# Substitutions in a minibinder against a probable molybdenum cofactor guanylyltransferase

Our target is the probable molybdenum cofactor guanylyltransferase from Methanothermobacter thermautotrophicus.

Target sequence: MSELDSVAVLCGGRGRRMGSDKGLLLMDDRPFIEIITAKLLGHFSDVLVVLRDTDQAGTYRGILDDRVRILTDELPGAGPLGGIYTALGNISGDAALFLPCDAPLVTDEFLVNMKECFRRLGDSCDAIVPWGDDGPEPLHAVYSARVRGTVEALLSKNKRRVGTLIESINSCRIAAIRLDPTLQSFRNFNRPEDLRI

Starting binder sequence: MSDDKQIKKISKELDKLFKKEAAKKGSKASGKLSKESDGHVDVKIKFKPGSAPEDDESAIKKFIFDFADFKEFLKDKKLMIKNFKDYVKSQ

Predicted complex (target, then binder):
């Protein structure tokens, strides 16, 4: 049984506002991406960040710990599926946890519980996906590297939703509140004012 | 009634429910609630879209809804069923 040692943060999207880069939004004077990756380095030996292009990569290299690997999206215009595809082609193991860059409140409990879910269920499913009242959380999920072929097939049919990916593969589903009773790991922040709790 | 007897009864009820929901879209499904050796309770579902050839086993999708124990399953059962119904609707 393999351990879950790889995690990838998807941060290649542009914000809705010009010049907005969600990974660079600040909480307590620290960029989201730095906060997230610092926590991930305490839990994973293989931490990746998937970015849009080399210009963004240059900016992030000055912020991120040297142990964090920076990737640029191999499938421009494919949205989050491109980031998933890119990371899964570059991990050291057979699966990775994925996280969005706009969720800086990811908890230690979530990370520990996802590792445990992978130990229990990783051989049974192509993905381990949290679910809650509003449906699945496909960008806080574990994906096996073997789903890369499914991603290619979906993109060839102009299917770009990560939800369509999880519908197309064998999935294990765990209630989000059981992974993180506070649900803070799943909160997304798009603007500085969204950080007022 | 013991948890084992309740699990067996509910497993049959879920199987019937999943079959009924899948049939609304011309699809086939089966489900089983079981207690695993580590105390976890799983609902394992097989789903075959109606558009798939009868003999194409590669078209079967498998879902596992995992619960730490039977008590957690009972709390989350309705939401799990809603998740399955939403999946069927999207097919």
């Amino acid at each position: 049984m393999s351990e879950l040692d790889s995690v990838a943060v998807l941060c290649g999207g542009r914000g809705r506002r010009m010049g907005s880069d969600k990974g660079l939004l600040l909480m307590d004077d620290r960029p989201f991406i730095e906060i997230i990756t610092a926590k991930l380095l305490g839990h994973f030996s293989d931490v990746l960040v998937v970015l849009r292009d080399t210009d963004q990569a240059g900016t992030y290299r000055g912020i991120l710990d040297d142990r964090v690997r920076i990737l640029t999206d191999e499938l421009p215009g494919a949205g989050p599926l491109g980031g998933i595809y890119t990371a899964l082609g570059n991990i050291s193991g057979d699966a990775a946890l994925f996280l969005p860059c706009d969720a800086p409140l990811v908890t230690d409990e979530f990370l520990v519980n996802m590792k445990e879910c992978f130990r229990r269920l990783g051989d049974s499913c192509d993905a381990i996906v949290p679910w809650g009242d509003d449906g699945p959380e496909p960008l806080h999920a574990v994906y096996s590297a073997r789903v890369r072929g499914t991603v290619e097939a979906l993109l060839s049919k102009n299917k770009r939703r990560v939800g369509t990916l999880i519908e197309s593969i064998n999935s294990c589903r765990i209630a989000a509140i059981r992974l993180d009773p506070t649900l803070q790991s799943f909160r997304n922040f798009n603007r500085p004012e969204d950080l007022r709790i | 009634m013991s948890d084992d007897k309740q699990i067996k009864k509910i497993s049959k009820e879920l199987d019937k429910l999943f079959k009924k929901e899948a049939a609304k879209k011309g699809s086939k499904a089966s489900g089983k609630l079981s207690k695993e050796s580590d105390g976890h309770v799983d609902v394992k579902i097989k789903f075959k879209p109606g558009s798939a050839p009868e003999d194409d086993e590669s078209a079967i999708k498998k879902f596992i809804f995992d619960f730490a124990d039977f008590k957690e399953f009972l709390k989350d059962k309705k939401l799990m069923i809603k998740n399955f119904k939403d999946y069927v609707k999207s097919q």

Every structure here is predicted, and every change in binding comes from a computational assessment of those structures, with nothing measured.

## Step 1: D42Q and K62N

We begin with D42Q in the binder's second strand and K62N in its third, and the pair ranks worse than the starting design. Binder D42 forms a salt bridge with target R120, whereas neutral Q42 only grazes R120 and L121. At binder position 62, asparagine keeps the backbone hydrogen bond to target N170 but loses the backbone pairing with S171. Either loss could matter. The starting design remains the parent, meaning the best design so far, on which we make the next substitution.

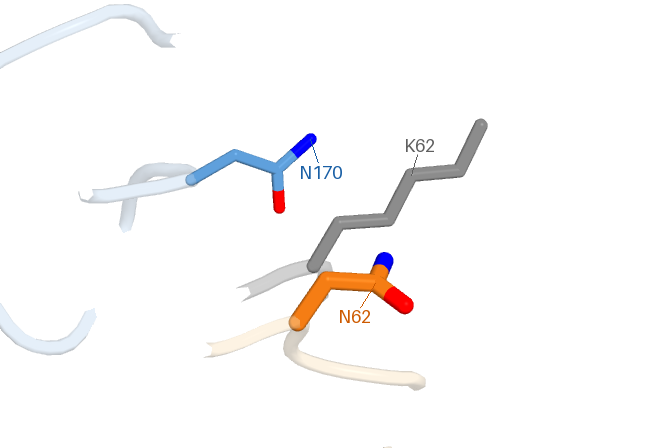
K62N beside target N170, with the old side chain in gray, the new one in orange and the target in blue. Dashes in these pictures mark polar contacts in a single prediction; the description keeps to bonds found in a majority of the models.

## Step 2: K62N

Now take K62N alone, which ranks far worse than the parent. The backbone of binder K62 bonds to target N170 and S171, but with asparagine there, the calculation cannot place the binder reliably. We therefore have no new contacts to interpret. Notice that the same substitution does less harm alongside D42Q, a hint that its effect depends on its surroundings.

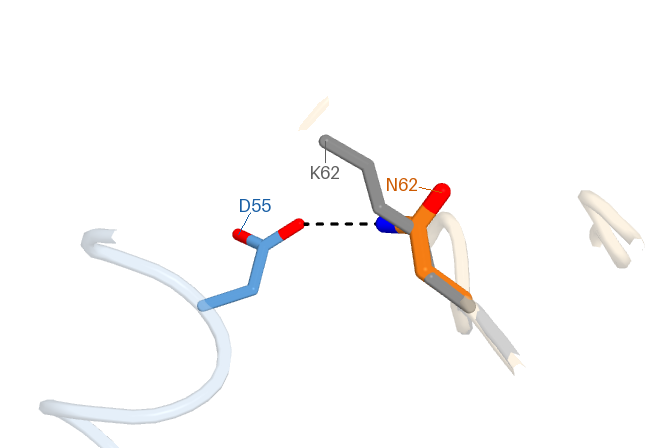
K62N with target D55, the old binder superimposed on the new pose.

## Step 3: H40Q

H40Q, in the binder's second strand, is predicted to be very harmful. In the parent, H40 both hydrogen bonds to target R120 and rests against it. With glutamine, no dependable binding arrangement emerges. Glutamine can make hydrogen bonds too, so we might infer that the flat histidine ring supplies a fit that a flexible amide cannot. We keep H40.

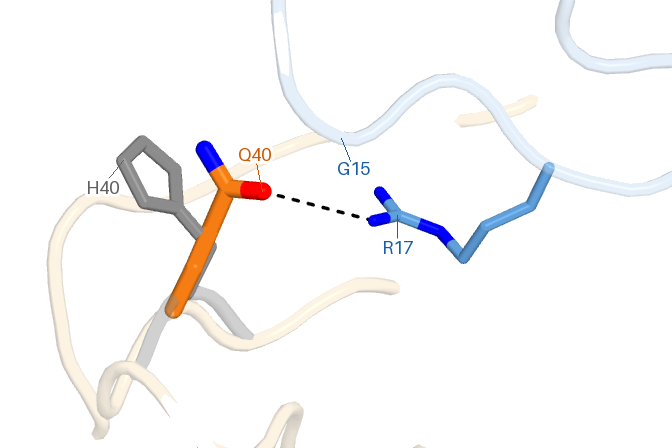
H40Q with target G15 and R17, the old binder overlaid on the new pose.

## Step 4: F65Y and Y87R

Next we combine F65Y in the binder's third strand with Y87R in its second helix, and the calculation strongly disfavors the result. Y65 lies against target W131 and R173, just as F65 does. Position 87 changes more: tyrosine leans on target E167, while arginine ends up near target R173, positive beside positive. Elsewhere, binder E72 loses its salt bridge to target R178, although binder D66 gains one.

Charge repulsion is a plausible cause, but the added hydroxyl at position 65 could also carry a cost. Neither substitution goes forward.

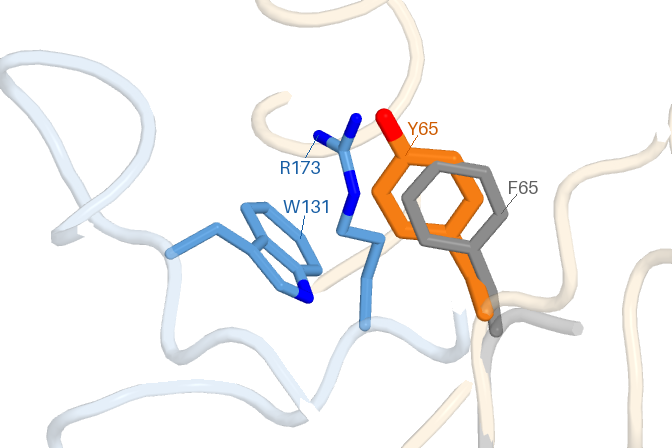
F65Y with target W131 and R173.

## Step 5: H40Q and F65W

Pair H40Q with F65W, and the binder is predicted to bind much more weakly. In the parent, H40 engages target R120 and F65 touches target W131 and R173, but the variant's placement is too uncertain to read. Since H40Q already does great harm alone, we learn little about tryptophan at position 65. The parent stays as it is.

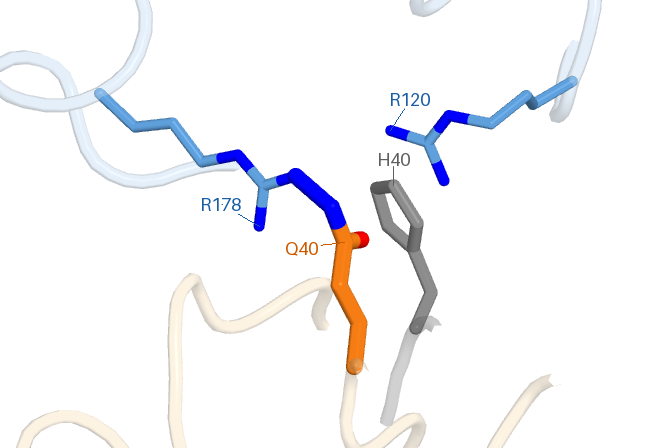
H40Q with target R120 and R178.

## Step 6: K62N and F63I

K62N returns with a neighboring substitution in the third strand, F63I, and this design ranks better. Binder N62 keeps the backbone bonds to target N170 and S171 and also nestles against N170. I63 contacts target R173, as the phenylalanine does in the parent. The gain comes even though binder D42 loses its salt bridge to target R120.

Compare this with step 2. The only difference is F63I, so isoleucine gets the credit when N62 is present. Why might it help? Side chains that branch next to the backbone generally suit strands, and this one may steady the segment that pairs with the target's strand. Both substitutions enter the new parent.

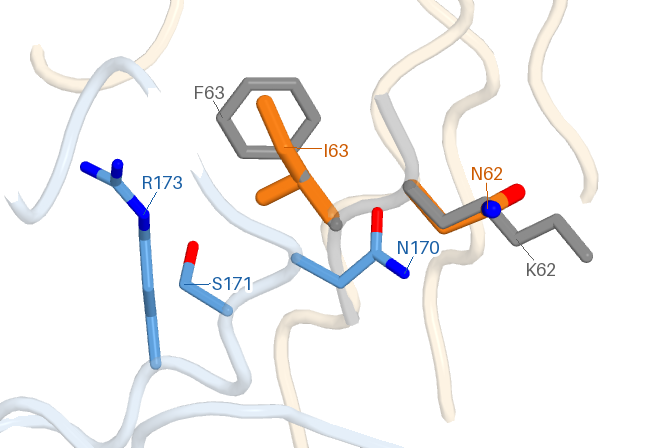
K62N and F63I with target N170, S171 and R173.

## Step 7: N62S

On that parent, N62S is predicted to be slightly helpful. Serine preserves the backbone bonds to target N170 and S171, while the asparagine's extra contact with N170 drops out of this model. The salt bridge between binder D42 and target R120 also reappears, which may contribute to the small gain. A short side chain seems sufficient here, and we carry S62 forward.

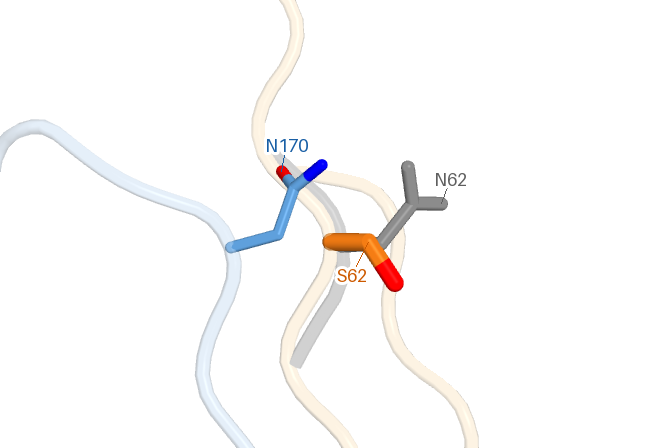
N62S beside target N170.

## Step 8: S62E

At the same position, S62E leaves the ranking about where it is. Glutamate makes the same backbone bonds and adds contact with target N170. Nearby, binder I64 picks up target C125, while binder K61 loses its hydrogen bond to the backbone of target S168. With I63 in place, asparagine, serine and glutamate rank fairly close together, suggesting that position 62 works mainly through its backbone. The parent keeps serine.

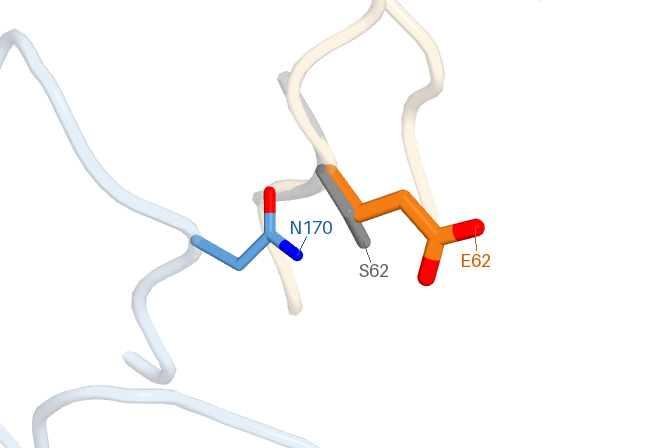
S62E beside target N170.

## Step 9: D76L

We move to the binder's second helix for D76L, which the calculation favors. In the starting design D76 forms a salt bridge with target R178, but in the current parent it merely brushes target A175. Leucine makes light contact with both A175 and W131, and binder L79 gains contact with target D133.

These modest changes do not fully explain the gain. Leucine generally suits a helix better than aspartate does, and it may sit more comfortably than a charge beside the nonpolar W131 and A175. L76 joins the parent.

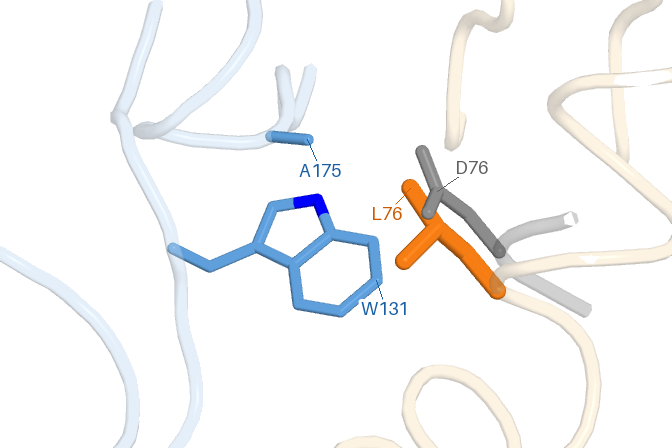
D76L with target W131 and A175.

## Step 10: D38W and D66W

With D38W in a binder loop and D66W in the third strand, the design is predicted to bind more weakly. Both aspartates form salt bridges with target R120, and D66 also pairs with target R178. The tryptophans still reach the target: W38 lies against R120, and W66 against L121, I174 and R178, with its backbone bond to R173 intact. But the charge pairs are gone, and binder H40 and D42 let go of R120 too.

The likely lesson is that bulk makes a poor replacement for negative charge beside these arginines, though we cannot divide the blame between the two positions. Both aspartates stay.

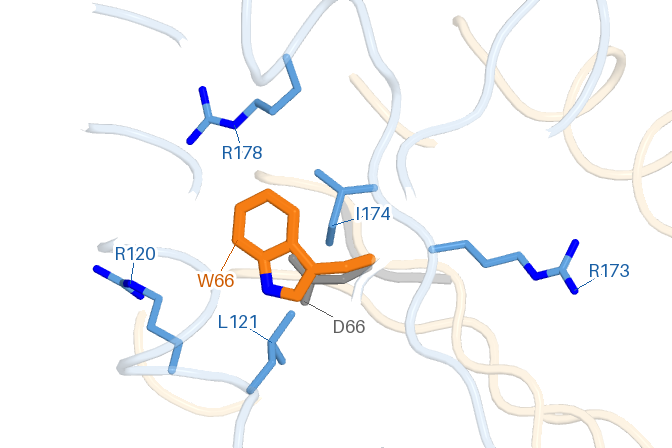
D66W with target R120, L121, R173, I174 and R178.

## Step 11: Y87K and S90K

Y87K and S90K, near the end of the binder's second helix, are together predicted to be harmless, with no real gain. K87 keeps the tyrosine's contact with target E167 and adds a salt bridge. K90 gives up the serine's hydrogen bond to E167 and finds no lasting partner. The two effects may cancel. Thinking back to step 4, we also see that a positive charge at position 87 can be tolerated, at least in this setting. The parent is unchanged.

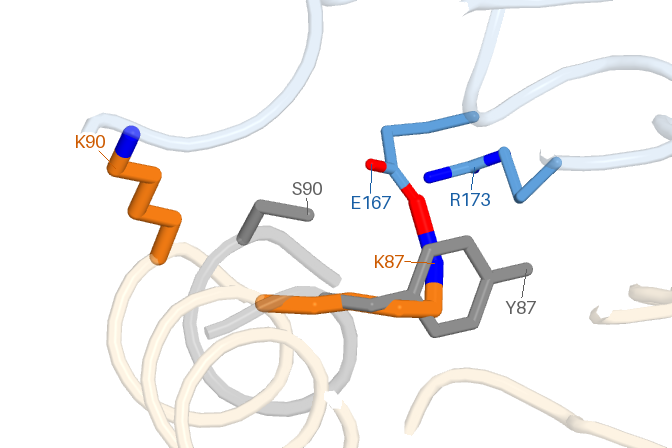
Y87K and S90K with target E167 and R173.

## Step 12: Q91R

Q91R, at the binder's C-terminus, ranks about level with the parent. Like glutamine, arginine hydrogen bonds to the backbone of target E167, and it adds close contact and a salt bridge with that residue. Meanwhile, target R120 loses its salt bridges to binder D38 and D42 and its hydrogen bond to binder H40. Gains at one site may offset losses at the other, or these polar contacts may simply weigh little. We retain Q91.

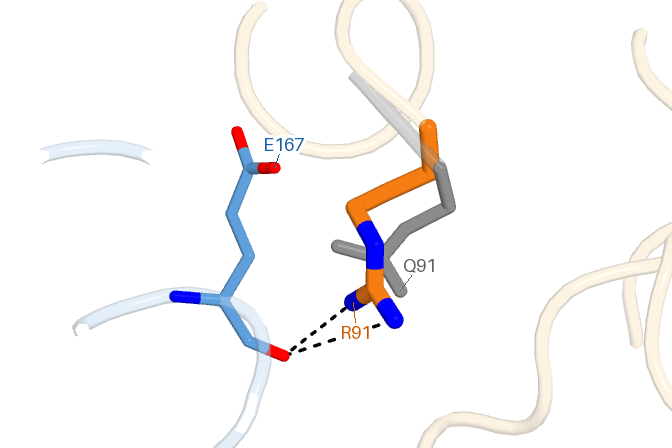
Q91R beside target E167.

## Step 13: S90Y

For S90Y, in the second helix, the calculation shows no real preference. Binder S90 touches target E167 and hydrogen bonds to it, while the much larger tyrosine hardly reaches it. Together with step 11, this suggests that the hydrogen bond is dispensable. With nothing gained, S90 stays.

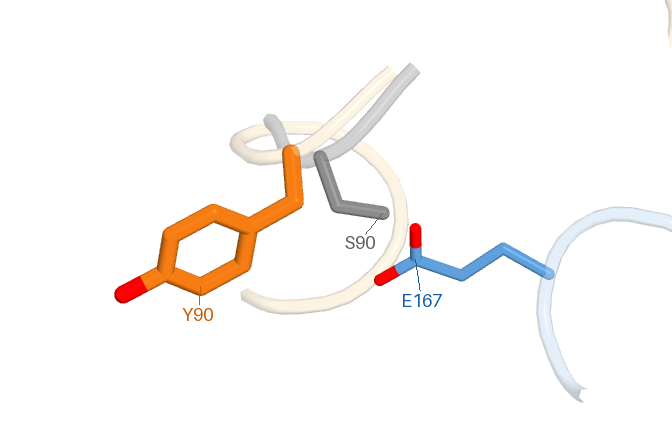
S90Y beside target E167.

## Step 14: E72D and Q91N

E72D in the binder's second helix and Q91N at its terminus each shorten a side chain by one carbon, and together they rank worse. D72 preserves the salt bridge to target R178 and rests against it, but binder D66 loses its own bridge to that arginine. N91 loses the glutamine's hydrogen bond to the backbone of target E167. The contacts of binder D42 with target R120 and binder L79 with target G132 also disappear. Reach may matter at either position, and we adopt neither substitution.

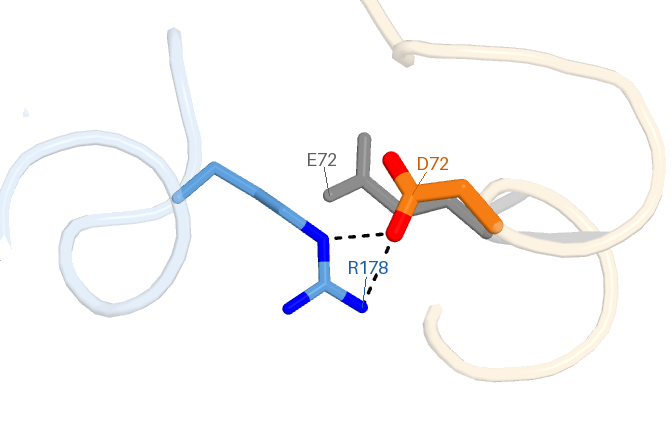
E72D beside target R178.

## The resulting design: K62S, F63I and D76L

The best design overall comes from step 9. It differs from the start by K62S, F63I and D76L, ranks far better, and has a confidently predicted interface.

Final binder sequence: MSDDKQIKKISKELDKLFKKEAAKKGSKASGKLSKESDGHVDVKIKFKPGSAPEDDESAIKSIIFDFADFKEFLKLKKLMIKNFKDYVKSQ

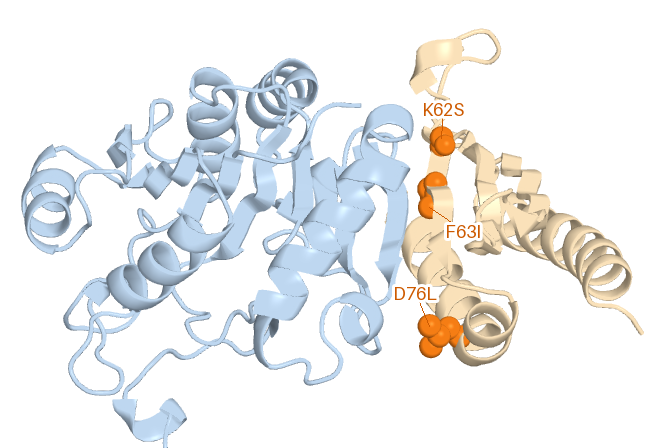
The whole final complex, with the target in pale blue, the binder in pale orange and the side chains changed by K62S, F63I and D76L as orange spheres.

## What this target wants from a binder

So what should we take away? The predictions favor a binder strand whose backbone, at positions 62, 64 and 66, pairs with target S171 and R173. They prefer isoleucine to phenylalanine at 63, at least beside N62, and then accept several polar residues at 62.

Around that strand, the favored design meets target W131 with nonpolar F65, F67, L79 and M80, and leucine is preferred to aspartate nearby at 76. It offers target R120 the ring of H40 and the acidic D38, D42 and D66, while D66 and E72 pair with target R178. Binder positions 87, 90 and 91, near target E167, accept some variety, but designs with added salt bridges there rank no better.

The predictions argue against H40Q, and against K62N while F63 remains. They also disfavor three combinations whose members we cannot judge separately: tryptophans at 38 and 66, F65Y with Y87R, and shorter side chains at 72 and 91.